Mutating a nanobody against a bacterial KTSC domain-containing protein

The starting design is a 124-residue nanobody that sits against the strands and neighbouring loops of its target, a bacterial KTSC domain-containing protein. All structures and binding outcomes described here are computed predictions, not measurements.

Target sequence: MVRSEAFTIEVAGEAIGIVVAQKRGFRFYASDSHFRHLEGQEFRSVADAERAARDLGRATSLPRTAGIAS

Starting design: QVQLVESGGGLVQPGGSLRLSCVASGFPFSPSIIYYMGWFRQAPGKEREGLSLISNSPNGGTSYSDSVKGRFTISRDNAKNTVYLQMNSLKPEDTAVYYCVAFVITRLGLFDYWGQGTQVTVSS

Predicted structure:
């Protein structure tokens, strides 16, 4: 029985990274180069990391997946 | 059955180096599945500390906790399903059990898998 250590971050239905629990807050690890600027950043909450990812996704005009609007 | 097996721990003098290995088996390593492998450590009486992760995506990045940045380097060999942690300039405060971890993204959520740990002791 282990508490969750990490959470998926999605933008437009795509997993673009995870955040991993630290002593205080969460550290971001990107899996998509468009989100590299977030790599290693620490957030107070998963929600804050999600917001930052969504904001960056809009700024970079992240492509839609597989012909379906997200 | 998913298994992560660490090796490379031991006793080393301050300023020395060690290289940890973690071999993963028992889950699909398809390029279409996004996962992260990496390292946590836990010293006696302290909380677990995440050190670094590396994803299987060629476009992913990596980063390090402040306590090890500049001294530790994570790398991976996808052909061997292995992740490494090169630890240089070791200090007594690096003494801990080092755990390999994998975080796998699935439709049902994010799943974590942990190795049994390998002891690293930095002592004169």
């Amino acid at each position: 029985m282990v508490r969750s250590e990490a959470f998926t971050i999605e933008v437009a239905g795509e997993a673009i990274g995870i955040v991993v629990a630290q002593k205080r807050g969460f550290r971001f690890y990107a899996s998509d180069s468009h989100f590299r600027h977030l790599e290693g950043q620490e957030f107070r909450s998963v929600a804050d990391a999600e917001r930052a990812a969504r904001d960056l996704g809009r700024a970079t005009s992240l492509p839609r997946t597989a012909g379906i609007a997200s | 059955q998913v298994q992560l097996v660490e090796s490379g721990g031991g006793l080393v003098q301050p300023g020395g180096s060690l290289r940890l290995s973690c071999v993963a088996s028992g889950f699909p390593f398809s390029p279409s599945i996004i996962y992260y492998m990496g390292w946590f450590r836990q010293a006696p009486g302290k909380e677990r500390e995440g050190l670094s992760l590396i994803s299987n995506s060629p476009n992913g990045g990596t980063s390090y906790s402040d306590s090890v940045k500049g001294r530790f380097t994570i790398s991976r060999d996808n052909a061997k399903n292995t992740v490494y942690l090169q630890m240089n300039s070791l200090k007594p405060e690096d003494t801990a059990v080092y755990y390999c971890v994998a975080f796998v993204i699935t439709r049902l959520g994010l799943f974590d898998y942990w190795g049994q740990g390998t002891q690293v002791t930095v002592s004169s």

Residues are numbered sequentially along each chain, not by an antibody scheme. In the binder's CDR1, Tyr36 lies against target Ile18, Tyr29 and Ala30. CDR2 forms hydrogen bonds with target Ala30, Ser31, Ser33 and Glu39. From CDR3, Phe103, Ile105 and Leu110 cover a largely nonpolar patch that includes target Ala6, Phe7, Ile18 and Val20. The framework also takes part, with Phe40 on target Val20 and Arg48 in a salt bridge with target Glu5. Each variant is made from, and compared with, the best design so far, called the parent.

We begin with threonine 62 to tyrosine in CDR2, where the threonine's backbone hydrogen-bonds to target Glu39. Relative to the parent, the mutation seems to leave predicted complex formation about the same. Tyr62 keeps that bond, which plausibly depends little on the side chain, while binder Asn59 loses touch with target Asp32. The parent stays.

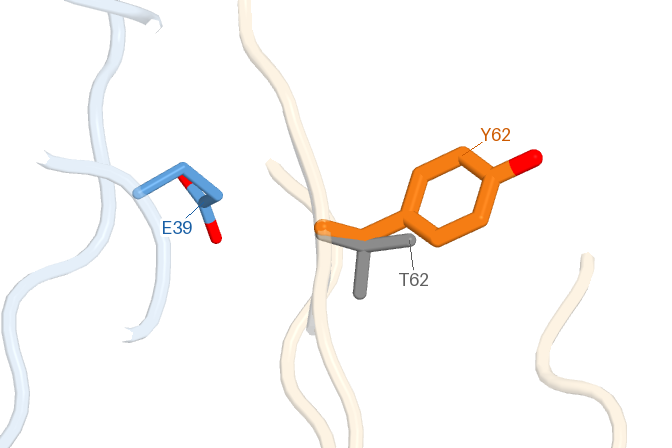
Threonine 62 to tyrosine beside target Glu39, with the old side chain in gray, the new one in orange and the target in blue. In every panel, a dashed line is a polar contact in that particular model; only those that persist from model to model count as bonds in the text.

Let's talk about tyrosine 36 to valine in CDR1. Besides resting on target Ile18, Tyr29 and Ala30, the tyrosine hydrogen-bonds to Ser31 and to the backbone of Tyr29 and Ser31. The mutation is predicted to hurt binding, and Tyr36 stays. The variant cannot be placed reliably on the target, but a short, branched valine probably fails to span the surface that the ring covers.

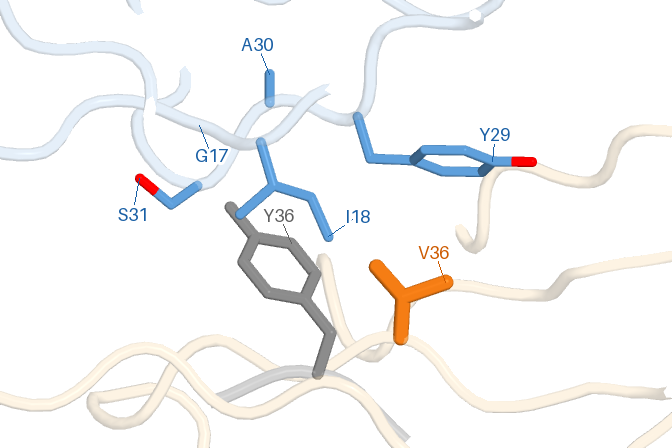
Tyrosine 36 to valine, with target Gly17, Ile18, Tyr29, Ala30 and Ser31.

Tyrosine 36 to lysine replaces the same ring, and its contacts around target Ile18 and Tyr29, with a flexible, charged chain. This binder is expected to bind far less avidly than the parent and is set aside. Again there is no dependable pose. Lysine has length, but presumably lacks the flat face these strands favor and carries a charge that is costly to bury.

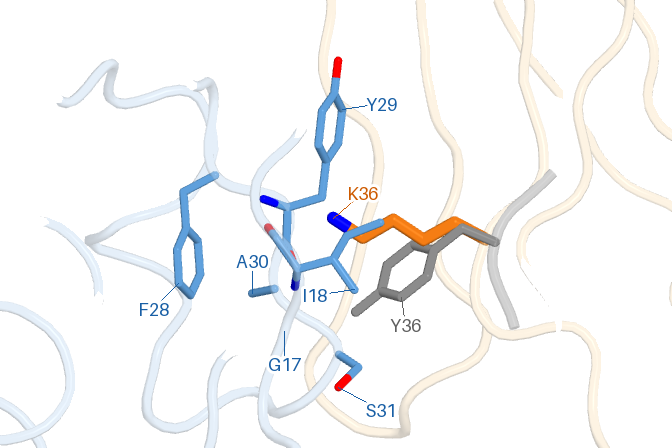
Tyrosine 36 to lysine, laid onto the parent's pose, with target residues including Ile18, Tyr29, Ala30 and Ser31.

Glycine 61 to asparagine adds a side chain where CDR2 makes a backbone-to-backbone hydrogen bond with target Ala30. In the prediction, it makes for an essentially unchanged binder. Asn61 leans on target Glu39 instead. Binder Tyr36 loses a hydrogen bond to target Ser31, and binder Asn59 lets go of target Asp32 and Ser33. The contacts do not explain why these losses cost so little. Gly61 is retained.

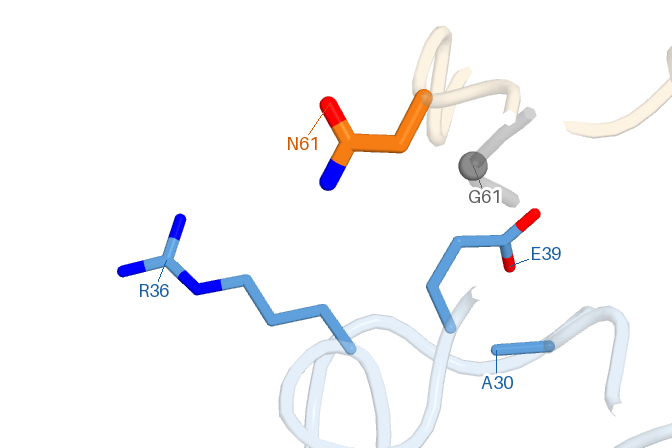
Glycine 61 to asparagine, with target Ala30, Arg36 and Glu39.

Phenylalanine 103 to tyrosine adds a hydroxyl to the CDR3 ring that covers target Ala6, Ile18 and Val20. The variant's engagement with the target is predicted to intensify, and it becomes the parent. Tyr103 covers the same residues, and binder Ser63 loses its backbone hydrogen bond to target Glu39, so the contacts do not account for the gain. A polar tip may simply suit the edge of this patch.

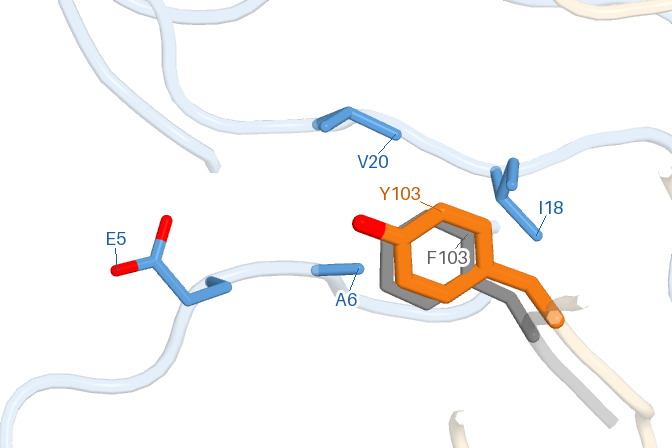
Phenylalanine 103 to tyrosine, with target Glu5, Ala6, Ile18 and Val20.

Serine 55 to lysine alters a CDR2 residue that only grazes target Ala30 and Ser31. Relative to the parent, it seems to strongly disfavor modelled complex formation, and Ser55 stays. No trustworthy pose emerges. A residue with little contact can still occupy a tight space, and this one may have no room for a long, charged chain.

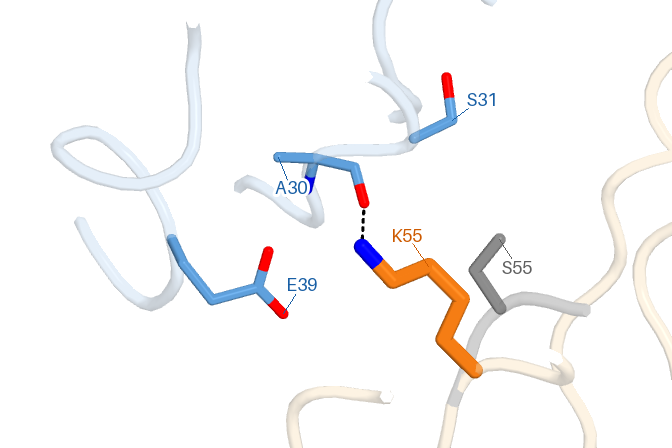
Serine 55 to lysine, with target Ala30, Ser31 and Glu39.

Consider tyrosine 103 to threonine, at the ring lying over target Ala6, Ile18 and Val20. It is predicted to hurt binding greatly, so the parent keeps Tyr103. The variant's placement is uncertain. Threonine also offers a hydroxyl, which suggests that this group is of little use without a ring to reach across the nonpolar patch.

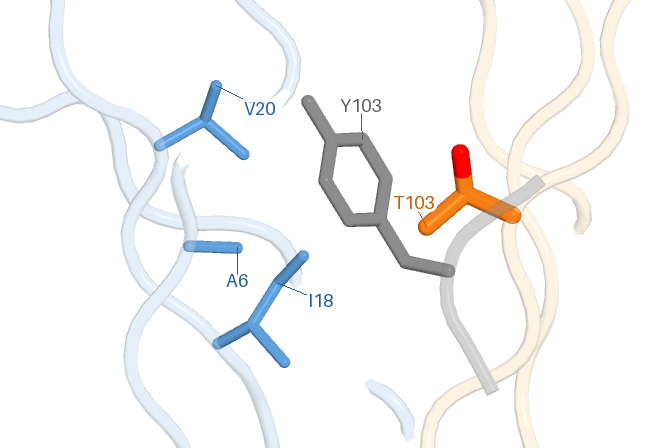
Tyrosine 103 to threonine, with target Ala6, Ile18 and Val20.

Tyrosine 36 to phenylalanine removes the hydroxyl from the CDR1 residue that sits on target Ile18 and Ala30 and hydrogen-bonds to Tyr29 and Ser31. This binder is expected to bind more avidly than the parent and takes its place, with Tyr103 carried along. Phe36 gives up the hydrogen bonds but extends its packing to target Gly17 and Ser31, and binder Arg48 now touches target Val2. Taken with valine and lysine, this suggests that the ring is what matters. A buried hydroxyl must shed water, and its hydrogen bonds may not repay that cost.

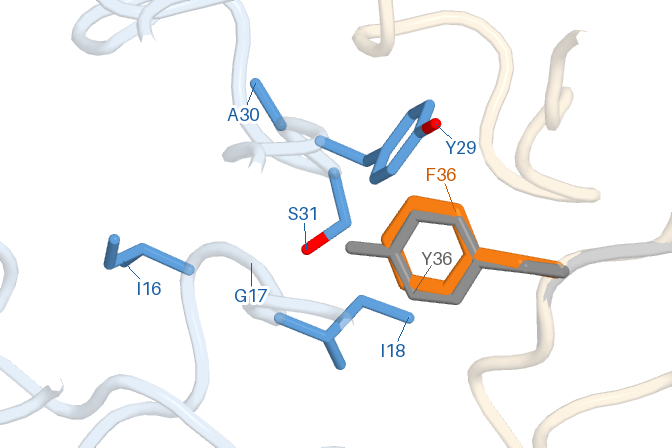
Tyrosine 36 to phenylalanine, with target Ile16, Gly17, Ile18, Tyr29, Ala30 and Ser31.

Asparagine 59 to glycine removes a CDR2 side chain from a residue that touches target Asp32 and Ser33 and bonds through its backbone to Ser33 and Arg36. Against the target, it makes for a better predicted binder, and it joins Phe36 and Tyr103 in the parent. Gly59 keeps the backbone hydrogen bonds, and the backbone of binder Pro58 gains one to target Arg36. Glycine's flexibility may let the loop settle more comfortably.

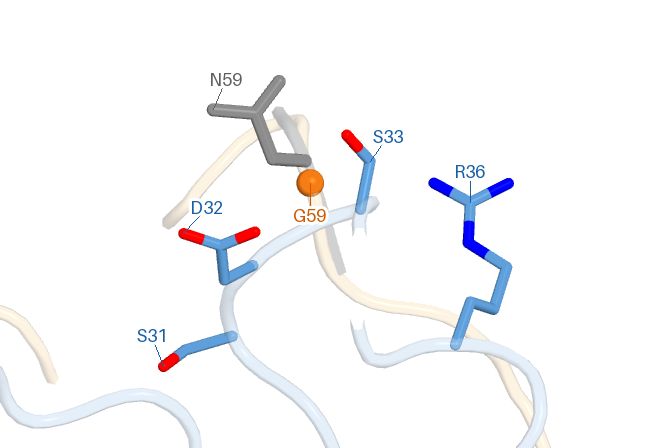
Asparagine 59 to glycine, with target Ser31, Asp32, Ser33 and Arg36.

Isoleucine 34 to threonine changes a CDR1 residue that just brushes target Ala15 and Ser31. The variant's predicted engagement remains about steady, and Ile34 is kept. Thr34 has only a faint contact with Ser31, so the position is probably too peripheral for this swap to matter.

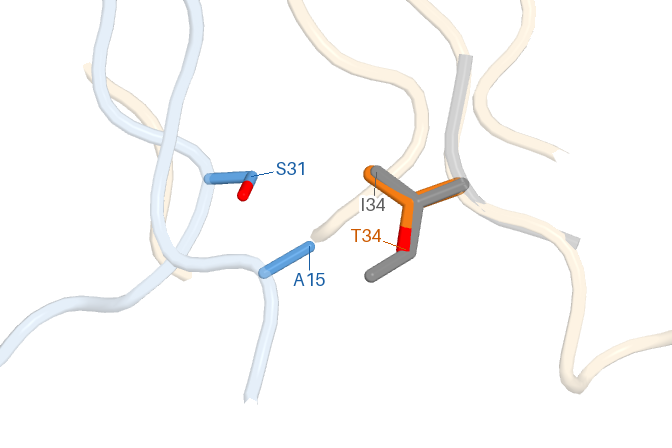
Isoleucine 34 to threonine, with target Ala15 and Ser31.

Serine 55 to phenylalanine returns to CDR2, where the serine in the current parent rests against target Ser31. Relative to that parent, the mutation seems to disfavor computed complex formation and is dropped. Phe55 still touches Ser31, but binder Ser57 loses its packing and hydrogen bond there, and binder Phe36 loses target Gly17. The bulky ring appears to push its neighbours out of place.

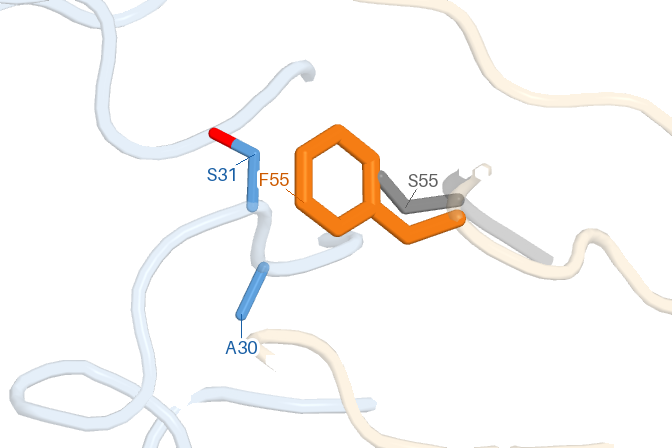
Serine 55 to phenylalanine, with target Ala30 and Ser31.

Now take serine 55 to tyrosine, which swaps the same small residue on target Ser31 for a ring bearing a hydroxyl. It hurts predicted binding, and Ser55 remains. Tyr55 touches Ser31, with the same losses at binder Ser57 and Phe36. Since lysine, phenylalanine and tyrosine all fare worse than serine, size is the likeliest shared problem.

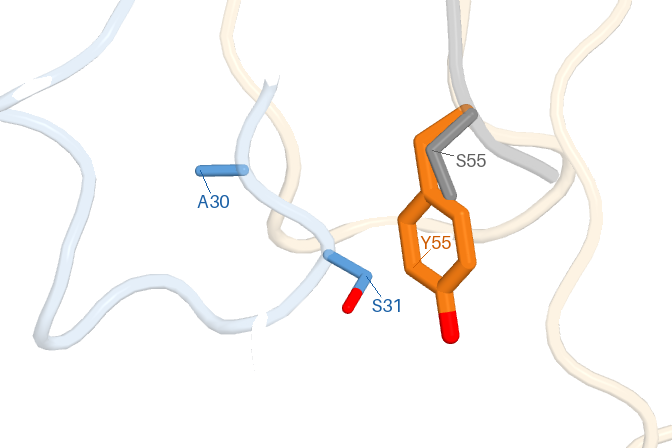
Serine 55 to tyrosine, with target Ala30 and Ser31.

Leucine 110 to isoleucine moves the branch point of a CDR3 side chain lying on target Ala6, Phe7 and Ile18. This binder is expected to bind about as avidly as the parent, which stays. Ile110 keeps Ala6 and Ile18 but loses Phe7. Elsewhere, binder Arg48 and Tyr103 gain hydrogen bonds to the backbone of target Val2 and Ser4, respectively, and binder Tyr99 meets target Met1. The gains and the loss may roughly cancel.

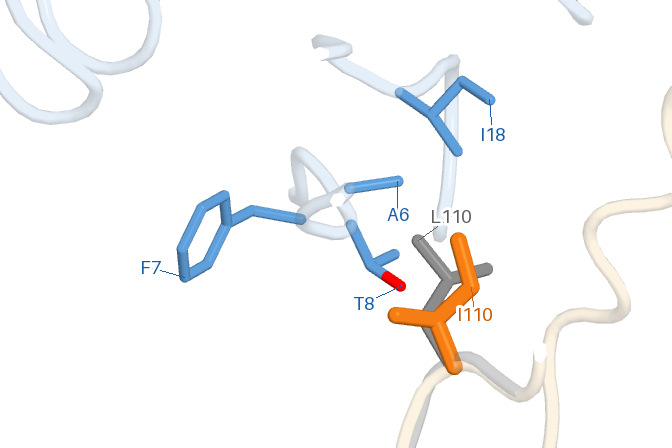
Leucine 110 to isoleucine, with target Ala6, Phe7, Thr8 and Ile18.

Leucine 110 to arginine brings a charge to that same contact with target Ala6, Phe7 and Ile18. It makes for a worse binder in the prediction, and Leu110 is retained. Arg110 touches Ala6 and hydrogen-bonds to its backbone and to target Thr8, but leaves Phe7 and Ile18. Binder Tyr103, Ile105 and Pro58 lose target Val20, Ile18 and Arg36, respectively. A new salt bridge from binder Asp66 to target Arg27 comes with like charges drawn close together nearby. The added polar contacts apparently cannot replace the nonpolar packing.

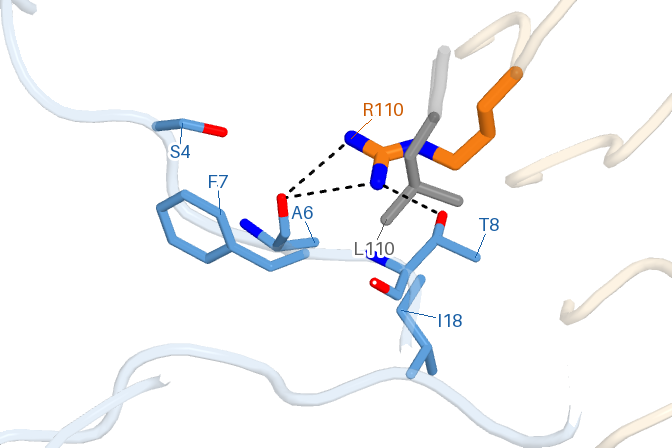
Leucine 110 to arginine, with target Ser4, Ala6, Phe7, Thr8 and Ile18.

Tyrosine 103 to serine puts a small polar residue in place of the ring on target Ala6, Ile18 and Val20. The variant's engagement is predicted to fade sharply, and it is not carried forward. There is no reliable pose to inspect, but serine, like threonine, probably leaves the patch uncovered.

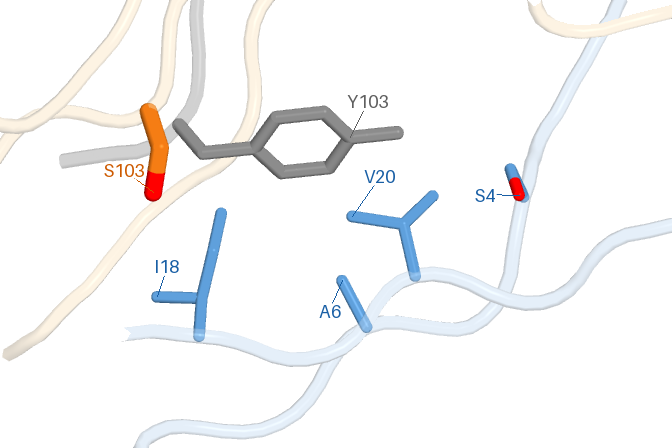
Tyrosine 103 to serine, laid onto the parent's pose, with target Ser4, Ala6, Ile18 and Val20.

Tyrosine 103 to arginine exchanges the ring on those same target residues for a long, charged side chain. Relative to the parent, it seems to strongly disfavor predicted complex formation, so Tyr103 stays. This variant also lacks a well-defined pose. Size alone appears insufficient, since only the aromatic residues tried here are well accommodated.

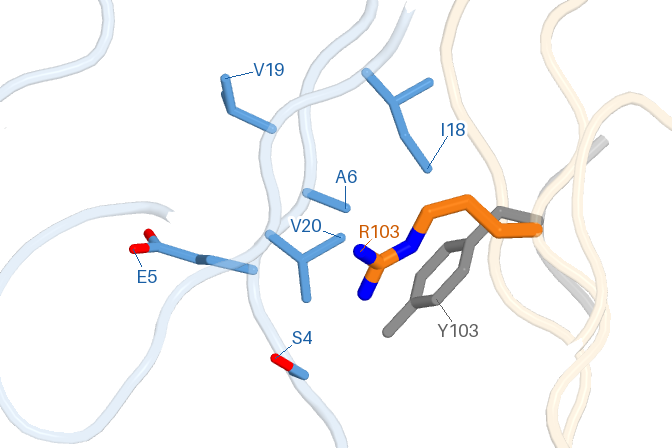
Tyrosine 103 to arginine, laid onto the parent's pose, with target residues including Glu5, Ala6, Ile18 and Val20.

The best design overall combines tyrosine 36 to phenylalanine, asparagine 59 to glycine and phenylalanine 103 to tyrosine. It is predicted to bind far better than the starting design, and its interface is modelled with confidence.

Final design: QVQLVESGGGLVQPGGSLRLSCVASGFPFSPSIIYFMGWFRQAPGKEREGLSLISNSPGGGTSYSDSVKGRFTISRDNAKNTVYLQMNSLKPEDTAVYYCVAYVITRLGLFDYWGQGTQVTVSS

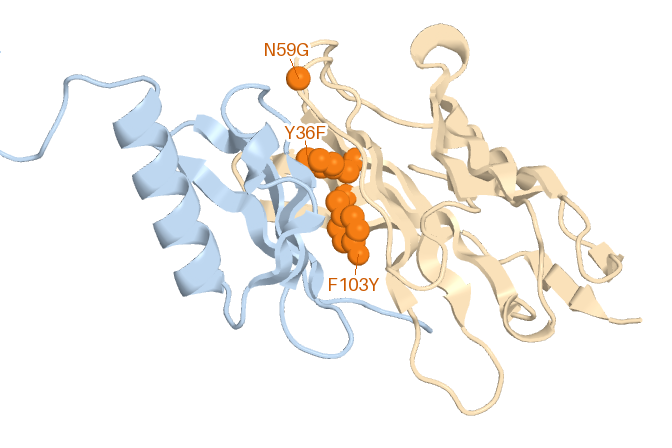
The whole final complex, with the target in pale blue, the binder in pale orange and the side chains that differ from the start as orange spheres.

For this target, the predictions favor aromatic rings at binder positions 36 and 103: phenylalanine over target Ile18, Tyr29 and Ala30, and tyrosine over target Ala6, Ile18 and Val20. Beside them, binder position 110 suits a nonpolar side chain, with leucine and isoleucine about equal. In CDR2 they favor a small serine at 55 and glycine at 59, in a loop whose backbone bonds to target Ser33 and Arg36. Binder positions 34, 61 and 62 tolerate the substitutions tried without benefiting. The predictions argue against small or charged replacements for either ring, bulk at 55, and trading the nonpolar packing at 110 for arginine's hydrogen bonds.